# Antibody Fv against Cas2

The target was the CRISPR-associated endoribonuclease Cas2 from Methylococcaceae.

Target sequence: MSHSKTYLICYDIRDPKRLRRVHRVTRDFATQVQFSVFEAALKQAELDELVSQLRDLIDPEVDCIGFYSLTPECQKIQLGKSAALNGLILV

Starting Fv, numbered sequentially along each chain: VH: QVQLQQSAAELARPGASVKMSCKASGYTFTNHSAHWIKQRPGQGLEWIGYIFPLTGRTEYNQKFRDKTTLTADKSSSTAYMQLSSLTSEDSAVYYCARTNSRLGTSSYWGQGTLVTVSA VL: QAVVTQESALTTSPGETVTLTCRSSTGAVDLFHDFNWVQEKPDHLFTGLIGGDGDRIPGVPARFSGSLIGDKAALTITGAQTEDEAIYFCALRYGPPWVFGGGTKLTVL

Backbone model:
């Protein structure tokens, strides 16, 4: 059994339709932290699937998505509105 | 051919629990969310929640959070919904539906499972 | 929770264009909403038509289209056919939960 790792997923998608599709796919794998920022506990196979699906949705000339592995010891500092809005689209 | 085959009708007493199934075929079960919808006789539709089988992630309508448990078995391509502490208000037809995450739509629906709660 | 409102019934004729609407009690339906249109035919036969972007689901006839018109989600049937007689449900999502409207009974005569 493979172990899950924690990832921070951040994206900047330049088209509203692509943005909504990226958001919908990502929330199946991850918990929303900010408008275009998610945190996920994923096994390698799940990460590979997410990356594959998002690659098919973006325009690589103008869009970007970053996946950043977080160690269990990472420090987190959050100011302002909390992640209590996970799973919601923020306006 | 996408198909969602739901389990047979259930007759239950108040206070009991029931667990119904939704067996998927014709698509990659783990890559699509399974949604559950309630329809009371002569009533509209109510969304209960969904599960994404690959990760096991769920979302619930708060109205149903204490009533329902959604699970999935990847090996059998089957989604499950358990209803607990049944009352007459739980008598309804329950549907599962597959959502295409990219399009955000419930394109394929099961035939429904009738639950009847009577004393 | 939001209340989603649809026309209770509409009547049209074969070949005509008809538009069904879907309004949220919480305000305008905009690009940050997901919306779905679902058709119910007799014996609880439910079929998805329109996805969260207003895109037609593959296999759905081209006469069905989804859009935003003013502050509402809309389903337009261009050139209605007799088999389009059904109940049409709208569902809206602005974060959980999805909320269904009461359904529109479309009669084609």
């Amino acid at each position: 059994m493979s172990h899950s790792k924690t990832y921070l997923i951040c994206y900047d998608i330049r088209d509203p339709k692509r943005l909504r599709r990226v958001h919908r796919v990502t929330r199946d794998f991850a918990t929303q932290v900010q408008f275009s920022v998610f945190e996920a506990a994923l096994k390698q196979a799940e990460l590979d699937e997410l990356v594959s699906q998002l690659r098919d949705l973006i325009d690589p000339e103008v869009d970007c998505i970053g996946f950043y592995s977080l160690t269990p010891e990472c420090q987190k500092i959050q100011l302002g509105k909390s992640a209590a809005l996970n799973g919601l689209i923020l306006v | 051919q996408v198909q969602l085959q739901q389990s047979a009708a259930e007759l239950a007493r108040p206070g009991a629990s029931v667990k119904m199934s939704c067996k998927a075929s014709g698509y990659t079960f783990t890559n699509h969310s399974a949604h559950w919808i309630k329809q009371r006789p002569g009533q509209g539709l109510e969304w209960i929640g969904y599960i994404f089988p690959l990760t096991g992630r769920t979302e619930y309508n708060q109205k149903f959070r204490d009533k329902t448990t959604l699970t999935a078995d990847k090996s059998s391509s089957t989604a499950y919904m358990q209803l607990s502490s049944l009352t007459s208000e739980d008598s309804a037809v329950y549907y599962c539906a597959r959502t295409n995450s990219r399009l955000g739509t419930s394109s394929y629906w099961g035939q429904g499972t009738l639950v009847t709660v009577s004393a | 929770q939001a209340v989603v409102t649809q026309e209770s019934a509409l009547t049209t004729s074969p070949g005509e264009t008809v538009t069904l609407t879907c309004r949220s009690s919480t305000g305008a339906v905009d690009l940050f909403h997901d919306f779905n249109w679902v058709q119910e035919k007799p014996d609880h036969l439910f079929t998805g038509l329109i996805g969260g972007d207003g895109d037609r689901i593959p296999g759905v006839p081209a006469r069905f289209s989804g859009s935003l018109i003013g502050d509402k989600a809309a389903l337009t049937i261009t050139g209605a056919q007799t088999e389009d007689e059904a109940i049409y449900f709208c569902a809206l999502r602005y974060g959980p939960p999805w909320v269904f409207g009461g359904g529109t009974k479309l009669t084609v005569l």

All structures and effects on binding here were computed predictions, not measurements.

## CDR-H2 and neighbouring loops

The first mutant was VH Leu54Tyr, at a leucine that rested against target Phe29 and Glu49. Carrying it, the binder was predicted to attach less firmly than the starting design, which remained the incumbent. The tyrosine kept both contacts, reached target Glu46 and hydrogen-bonded to the Ala45 backbone, so the contacts did not explain the loss.

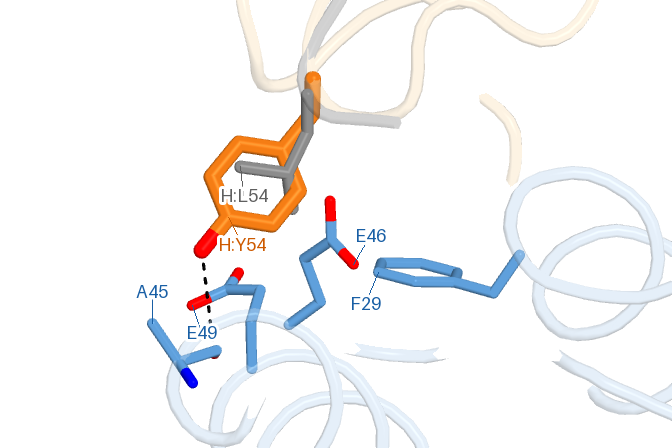
VH Leu54Tyr beside target Phe29, Ala45, Glu46 and Glu49, with the old side chain gray, the new one orange and target residues blue. In every panel, a dashed line is a polar contact in that particular model; a bond that most other predictions lack is treated as absent in the text.

Next came VH Glu59Thr + VH Leu103Ile. The glutamate had no stable contact, and the leucine only grazed target Arg21 and Arg24. The pair badly hurt predicted binding. No reliable pose emerged, and neither replacement could be singled out.

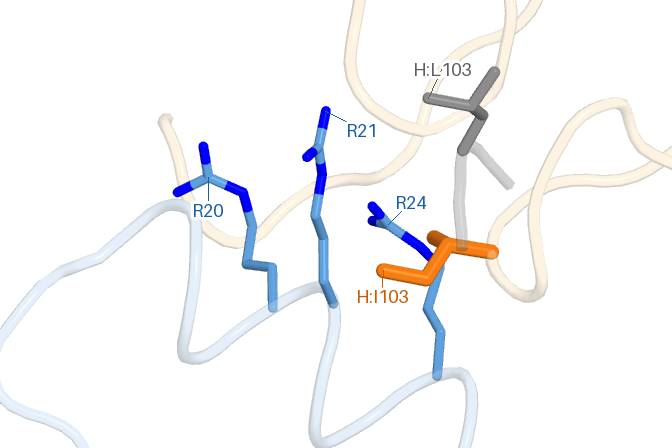
VH Leu103Ile, laid onto the incumbent's pose, near target Arg20, Arg21 and Arg24.

VH Tyr50Arg + VL Leu31Gln replaced a tyrosine hydrogen-bonded to target Asp28 and a leucine whose backbone bonded to target Arg20. Binding dropped, per the model. The Fv could not be placed with confidence, so there was no evidence that the arginine paired with Asp28 despite their opposite charges.

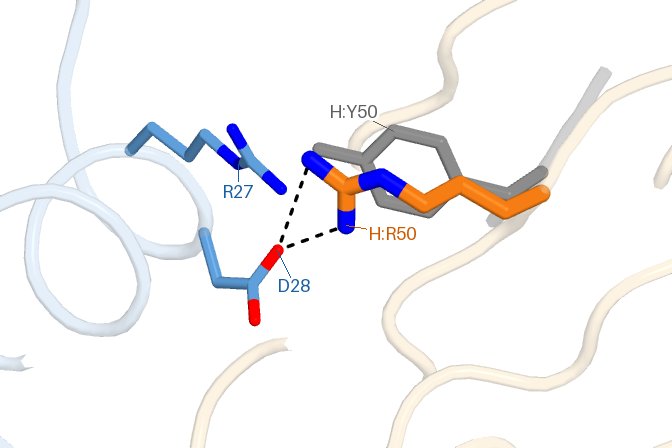
VH Tyr50Arg near target Arg27 and Asp28.

## In and around CDR-L1 and CDR-H1

VL Asp34Ser + VL Phe35Pro changed an aspartate salt-bridged to target Arg24 and Arg27, and a phenylalanine with no lasting contact. Built from the incumbent, this mutant was predicted to be by far the weaker binder. Its pose was uncertain. Either the lost charge or proline's constraint on the backbone could have been responsible.

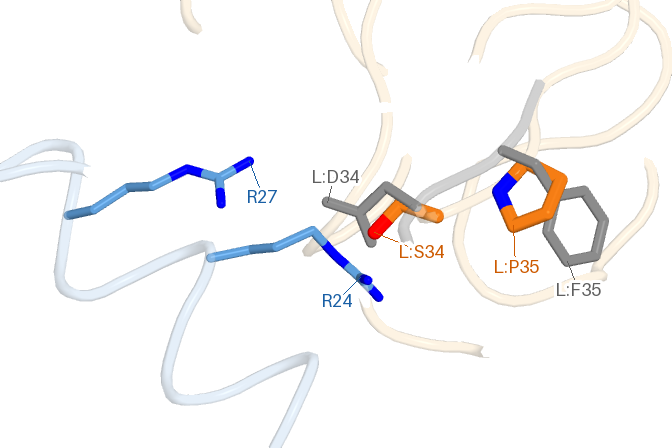
VL Asp34Ser + VL Phe35Pro, laid onto the incumbent's pose, near target Arg24 and Arg27.

In VH Ser33Glu + VL Phe32Asp, the serine had hydrogen-bonded to target Asp28 and the phenylalanine had lain against target Phe35 and Ile89. With both replacements, the binder was expected to attach more firmly, and it became the incumbent. VL Asp32 just brushed target Arg20, while VH Glu33 sat against target Asp28 despite their like charges. A few polar contacts elsewhere disappeared. Extra negative charge near the target's basic residues may have helped, but the contacts gave no clear explanation and neither replacement was tested alone.

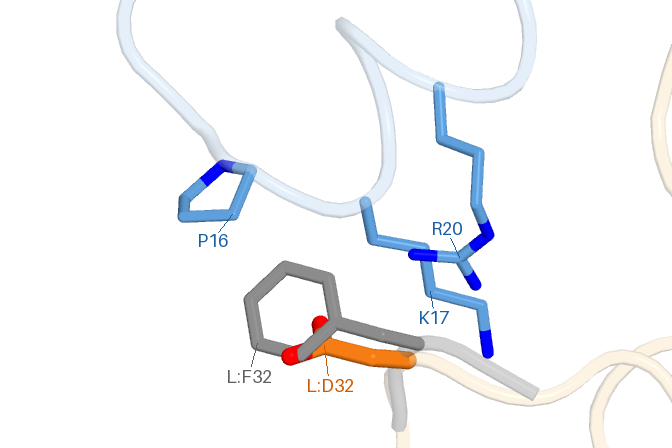
VL Phe32Asp near target Pro16, Lys17 and Arg20, with the old binder laid onto the new pose.

VL Asp34Ser was then made by itself, at an aspartate now bridging to target Arg24. It severely hurt modelled binding. The serine still touched Arg24 but could not form a salt bridge, and the pose shifted, moving VH Glu33 from target Asp28 toward Glu49 and Gln53. The aspartate's charge therefore seemed to hold the Fv in register.

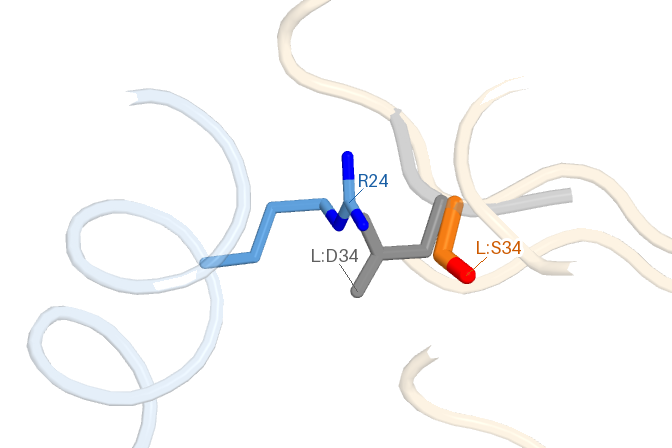
VL Asp34Ser beside target Arg24, with the old binder laid onto the new pose.

## CDR-H3, CDR-H2 and their VL partners

VH Gly104Glu added an acidic side chain where glycine had made no regular contact. Binding rose, per the model, and the replacement was carried forward. The glutamate found no steady partner either, but nearby VH Arg102 gave up target Asp56 to form a salt bridge with Asp28, hydrogen-bond to Gln53 and lean on Arg24. The benefit was probably indirect, through a rearranged CDR-H3.

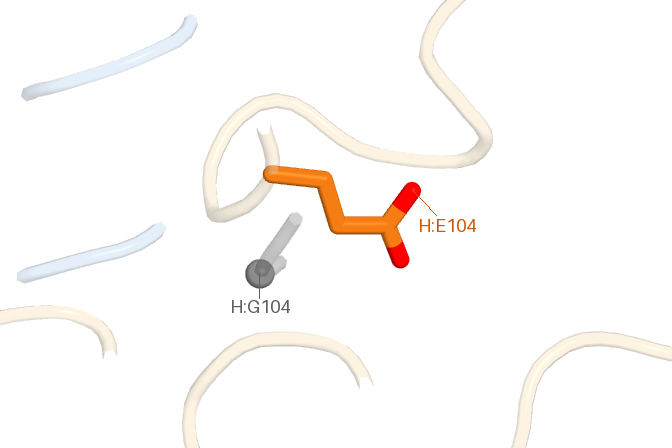
VH Gly104Glu, with the old binder laid onto the new pose and no target residue close enough to draw.

VH Thr55Arg replaced a threonine that hydrogen-bonded to the backbone of target Asp28 and touched Phe29. Compared with the incumbent, it was the weaker binder in the prediction. The arginine lay along target Phe29 and Ala30 and bonded to Thr31, but the pose shifted and VH Leu54 lost contact with target Glu49. A short side chain able to bond to the backbone apparently fitted better.

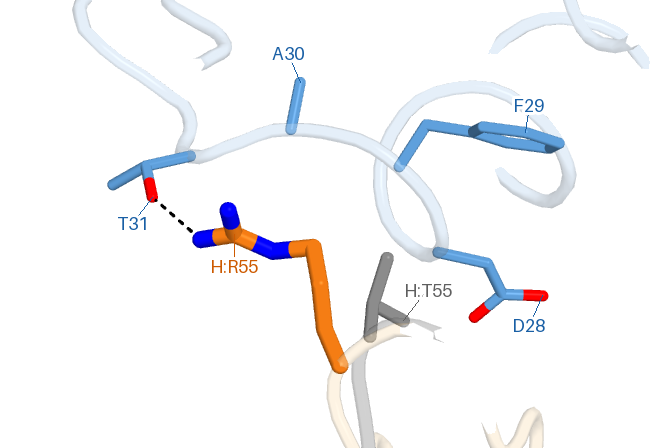
VH Thr55Arg near target Asp28, Phe29, Ala30 and Thr31, with the old binder laid onto the new pose.

VH Tyr50Asp + VH Leu103Asp removed the tyrosine that touched and hydrogen-bonded to target Asp28, and a leucine by then resting on target Arg21 and Arg24. Carrying these, the binder was predicted to hold less firmly. VH Asp50 faced the like charge of target Asp28, VH Asp103 scarcely reached Arg24, and VH Arg102 swung back to target Asp56. Repulsion and lost packing were both plausible causes.

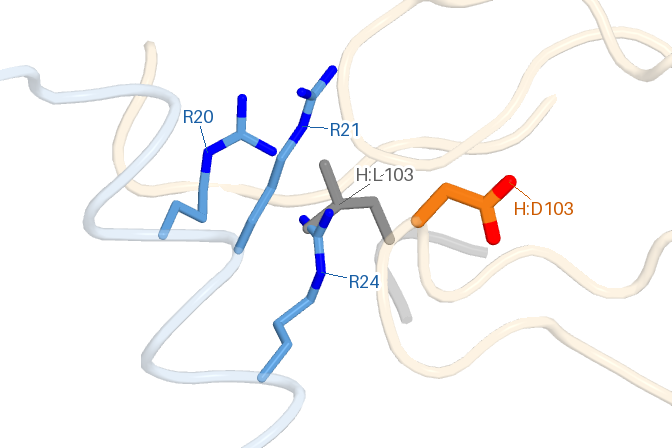
VH Leu103Asp near target Arg20, Arg21 and Arg24.

Next was VH Leu54Arg + VH Arg57Tyr. The leucine had covered target Phe29, Glu46 and Glu49, while the arginine had touched target Asp28 and Phe29 and bonded to Thr31. The pair greatly hurt computed binding. The Fv took a different pose, with VH Arg54 reaching target Ser52 and Asp56 and VH Tyr57 occupying the leucine's former patch. Exchanging the places of a hydrophobic and a basic side chain may have drawn the loop into a poorer position.

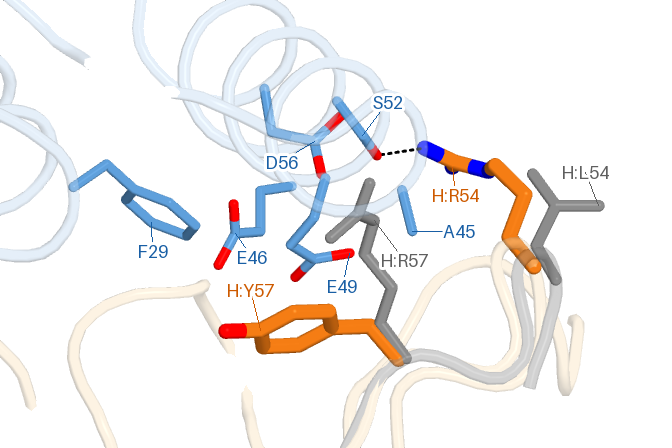
VH Leu54Arg + VH Arg57Tyr near target Phe29, Glu46, Glu49, Ser52 and Asp56, with the old binder laid onto the new pose.

VH Tyr50Arg + VL Asp53Phe changed the tyrosine on target Asp28 and an aspartate that touched target Lys17 and bridged to Arg20 and Arg21. Binding fell sharply, per the model. In a shifted pose, VH Arg50 paired with target Glu49, and VL Phe53 lay against target Arg20, Arg21 and Arg24. These contacts probably could not make up for the lost salt bridges and hydrogen bond, though each replacement's share was unknown.

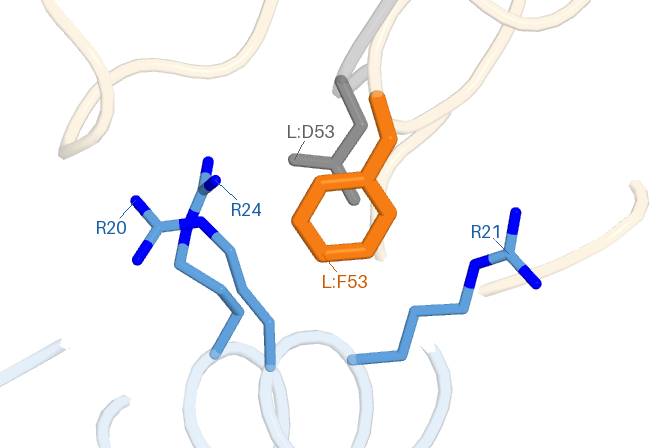
VL Asp53Phe near target Arg20, Arg21 and Arg24, with the old binder laid onto the new pose.

VH Arg57Lys + VL Phe35Pro altered the arginine contacting target Asp28, Phe29 and Thr31, and a phenylalanine without a target partner. Built from the incumbent, this mutant was the stronger predicted binder and took its place. The lysine stayed on target Asp28 and hydrogen-bonded to the Arg27 backbone despite the nearby positive charge, while the proline made no stable contact. Either a better fit of the lysine or an indirect effect of the proline could have helped. That proline was tolerated here further implicated VL Asp34Ser in their earlier joint loss.

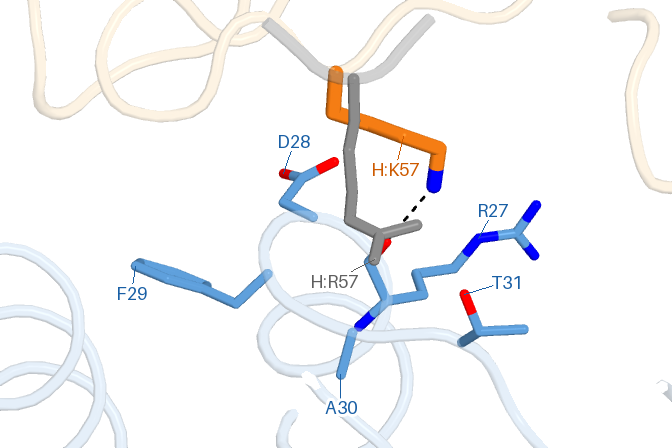
VH Arg57Lys beside target Arg27, Asp28, Phe29, Ala30 and Thr31.

## The CDR1 loops and CDR-H2

VL His33Asn replaced a histidine with no persistent target contact. Carrying it, the binder was expected to attach about as firmly, and the incumbent stayed. The asparagine did not engage the target either, which likely explained the result.

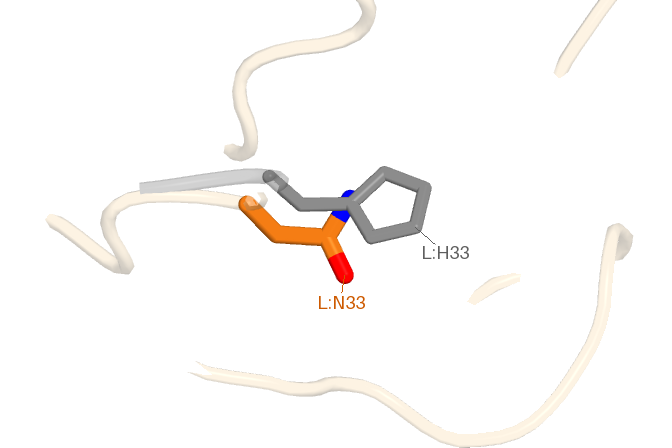
VL His33Asn, with no target residue close enough to draw.

VH His32Tyr concerned another histidine lacking a steady contact. It left predicted binding essentially unchanged and was not kept. The larger ring also found no target partner, suggesting that this side chain lay outside the interface.

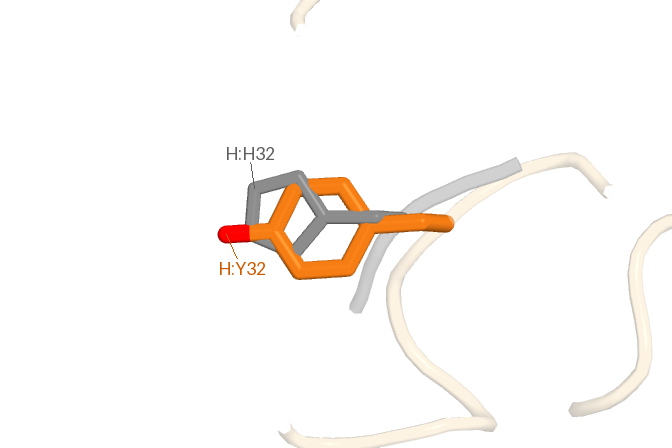
VH His32Tyr, with no target residue near enough to show.

VH Glu33Ser + VH Lys57Arg restored two starting residues. Both outgoing side chains touched target Asp28, and the lysine also bonded to the Arg27 backbone. Binding dropped steeply, per the model. The pose slid: VH Ser33 skimmed target Glu49 and Gln53, VH Arg57 bridged to Glu49, and VH Tyr50 left Asp28 for Glu49. Since earlier incumbents had tolerated VH Arg57, the glutamate may have mattered more than its awkward charge suggested, but this pair did not isolate it.

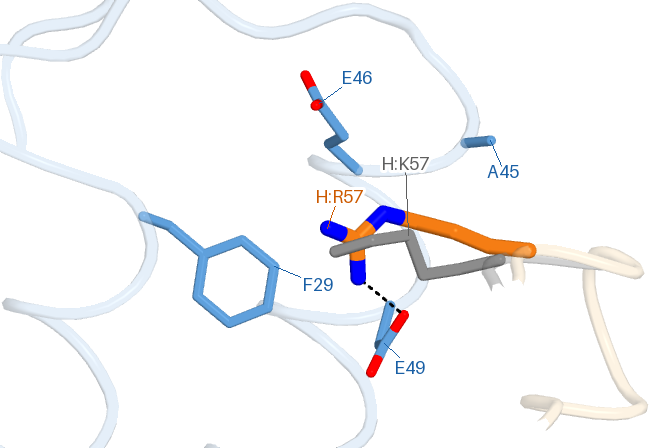
VH Lys57Arg near target Phe29, Ala45, Glu46 and Glu49, with the old binder laid onto the new pose.

## The whole interface

The best design carried VH Ser33Glu + VH Arg57Lys + VH Gly104Glu + VL Phe32Asp + VL Phe35Pro. It was predicted to bind far better than the start, with a confidently modelled interface.

Final sequence: VH: QVQLQQSAAELARPGASVKMSCKASGYTFTNHEAHWIKQRPGQGLEWIGYIFPLTGKTEYNQKFRDKTTLTADKSSSTAYMQLSSLTSEDSAVYYCARTNSRLETSSYWGQGTLVTVSA VL: QAVVTQESALTTSPGETVTLTCRSSTGAVDLDHDPNWVQEKPDHLFTGLIGGDGDRIPGVPARFSGSLIGDKAALTITGAQTEDEAIYFCALRYGPPWVFGGGTKLTVL

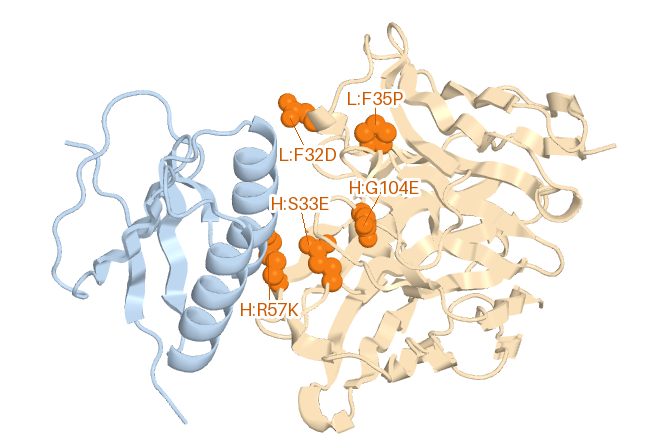
The final complex, with the target pale blue, the binder pale orange and side chains that differ from the start as orange spheres.

The predictions favored acidic VL side chains facing the target's basic helix. VL Asp34, Asp53 and Asp55 formed salt bridges across target Arg20, Arg21 and Arg24, with the clearest evidence for VL Asp34. VH Glu59 added a bridge to target Arg27.

Around target Asp28 and Phe29, they favored aromatic VH Tyr50 and Phe52, aliphatic VH Leu54, and backbone hydrogen bonds from VH Thr55 and Lys57. VH Arg102 supplied the countercharge to target Asp28, apparently helped by VH Glu104. Support for VH Glu33, VH Lys57, VL Asp32 and VL Pro35 came only from paired replacements.

They disfavored losing the charge at VL 34 and placing bulkier residues at VH 54 or 55. Pairs that put a charge at VH 50 or replaced VH Leu103 or VL Asp53 also fared worse. New contacts gained at the price of a shifted pose did not improve predicted binding.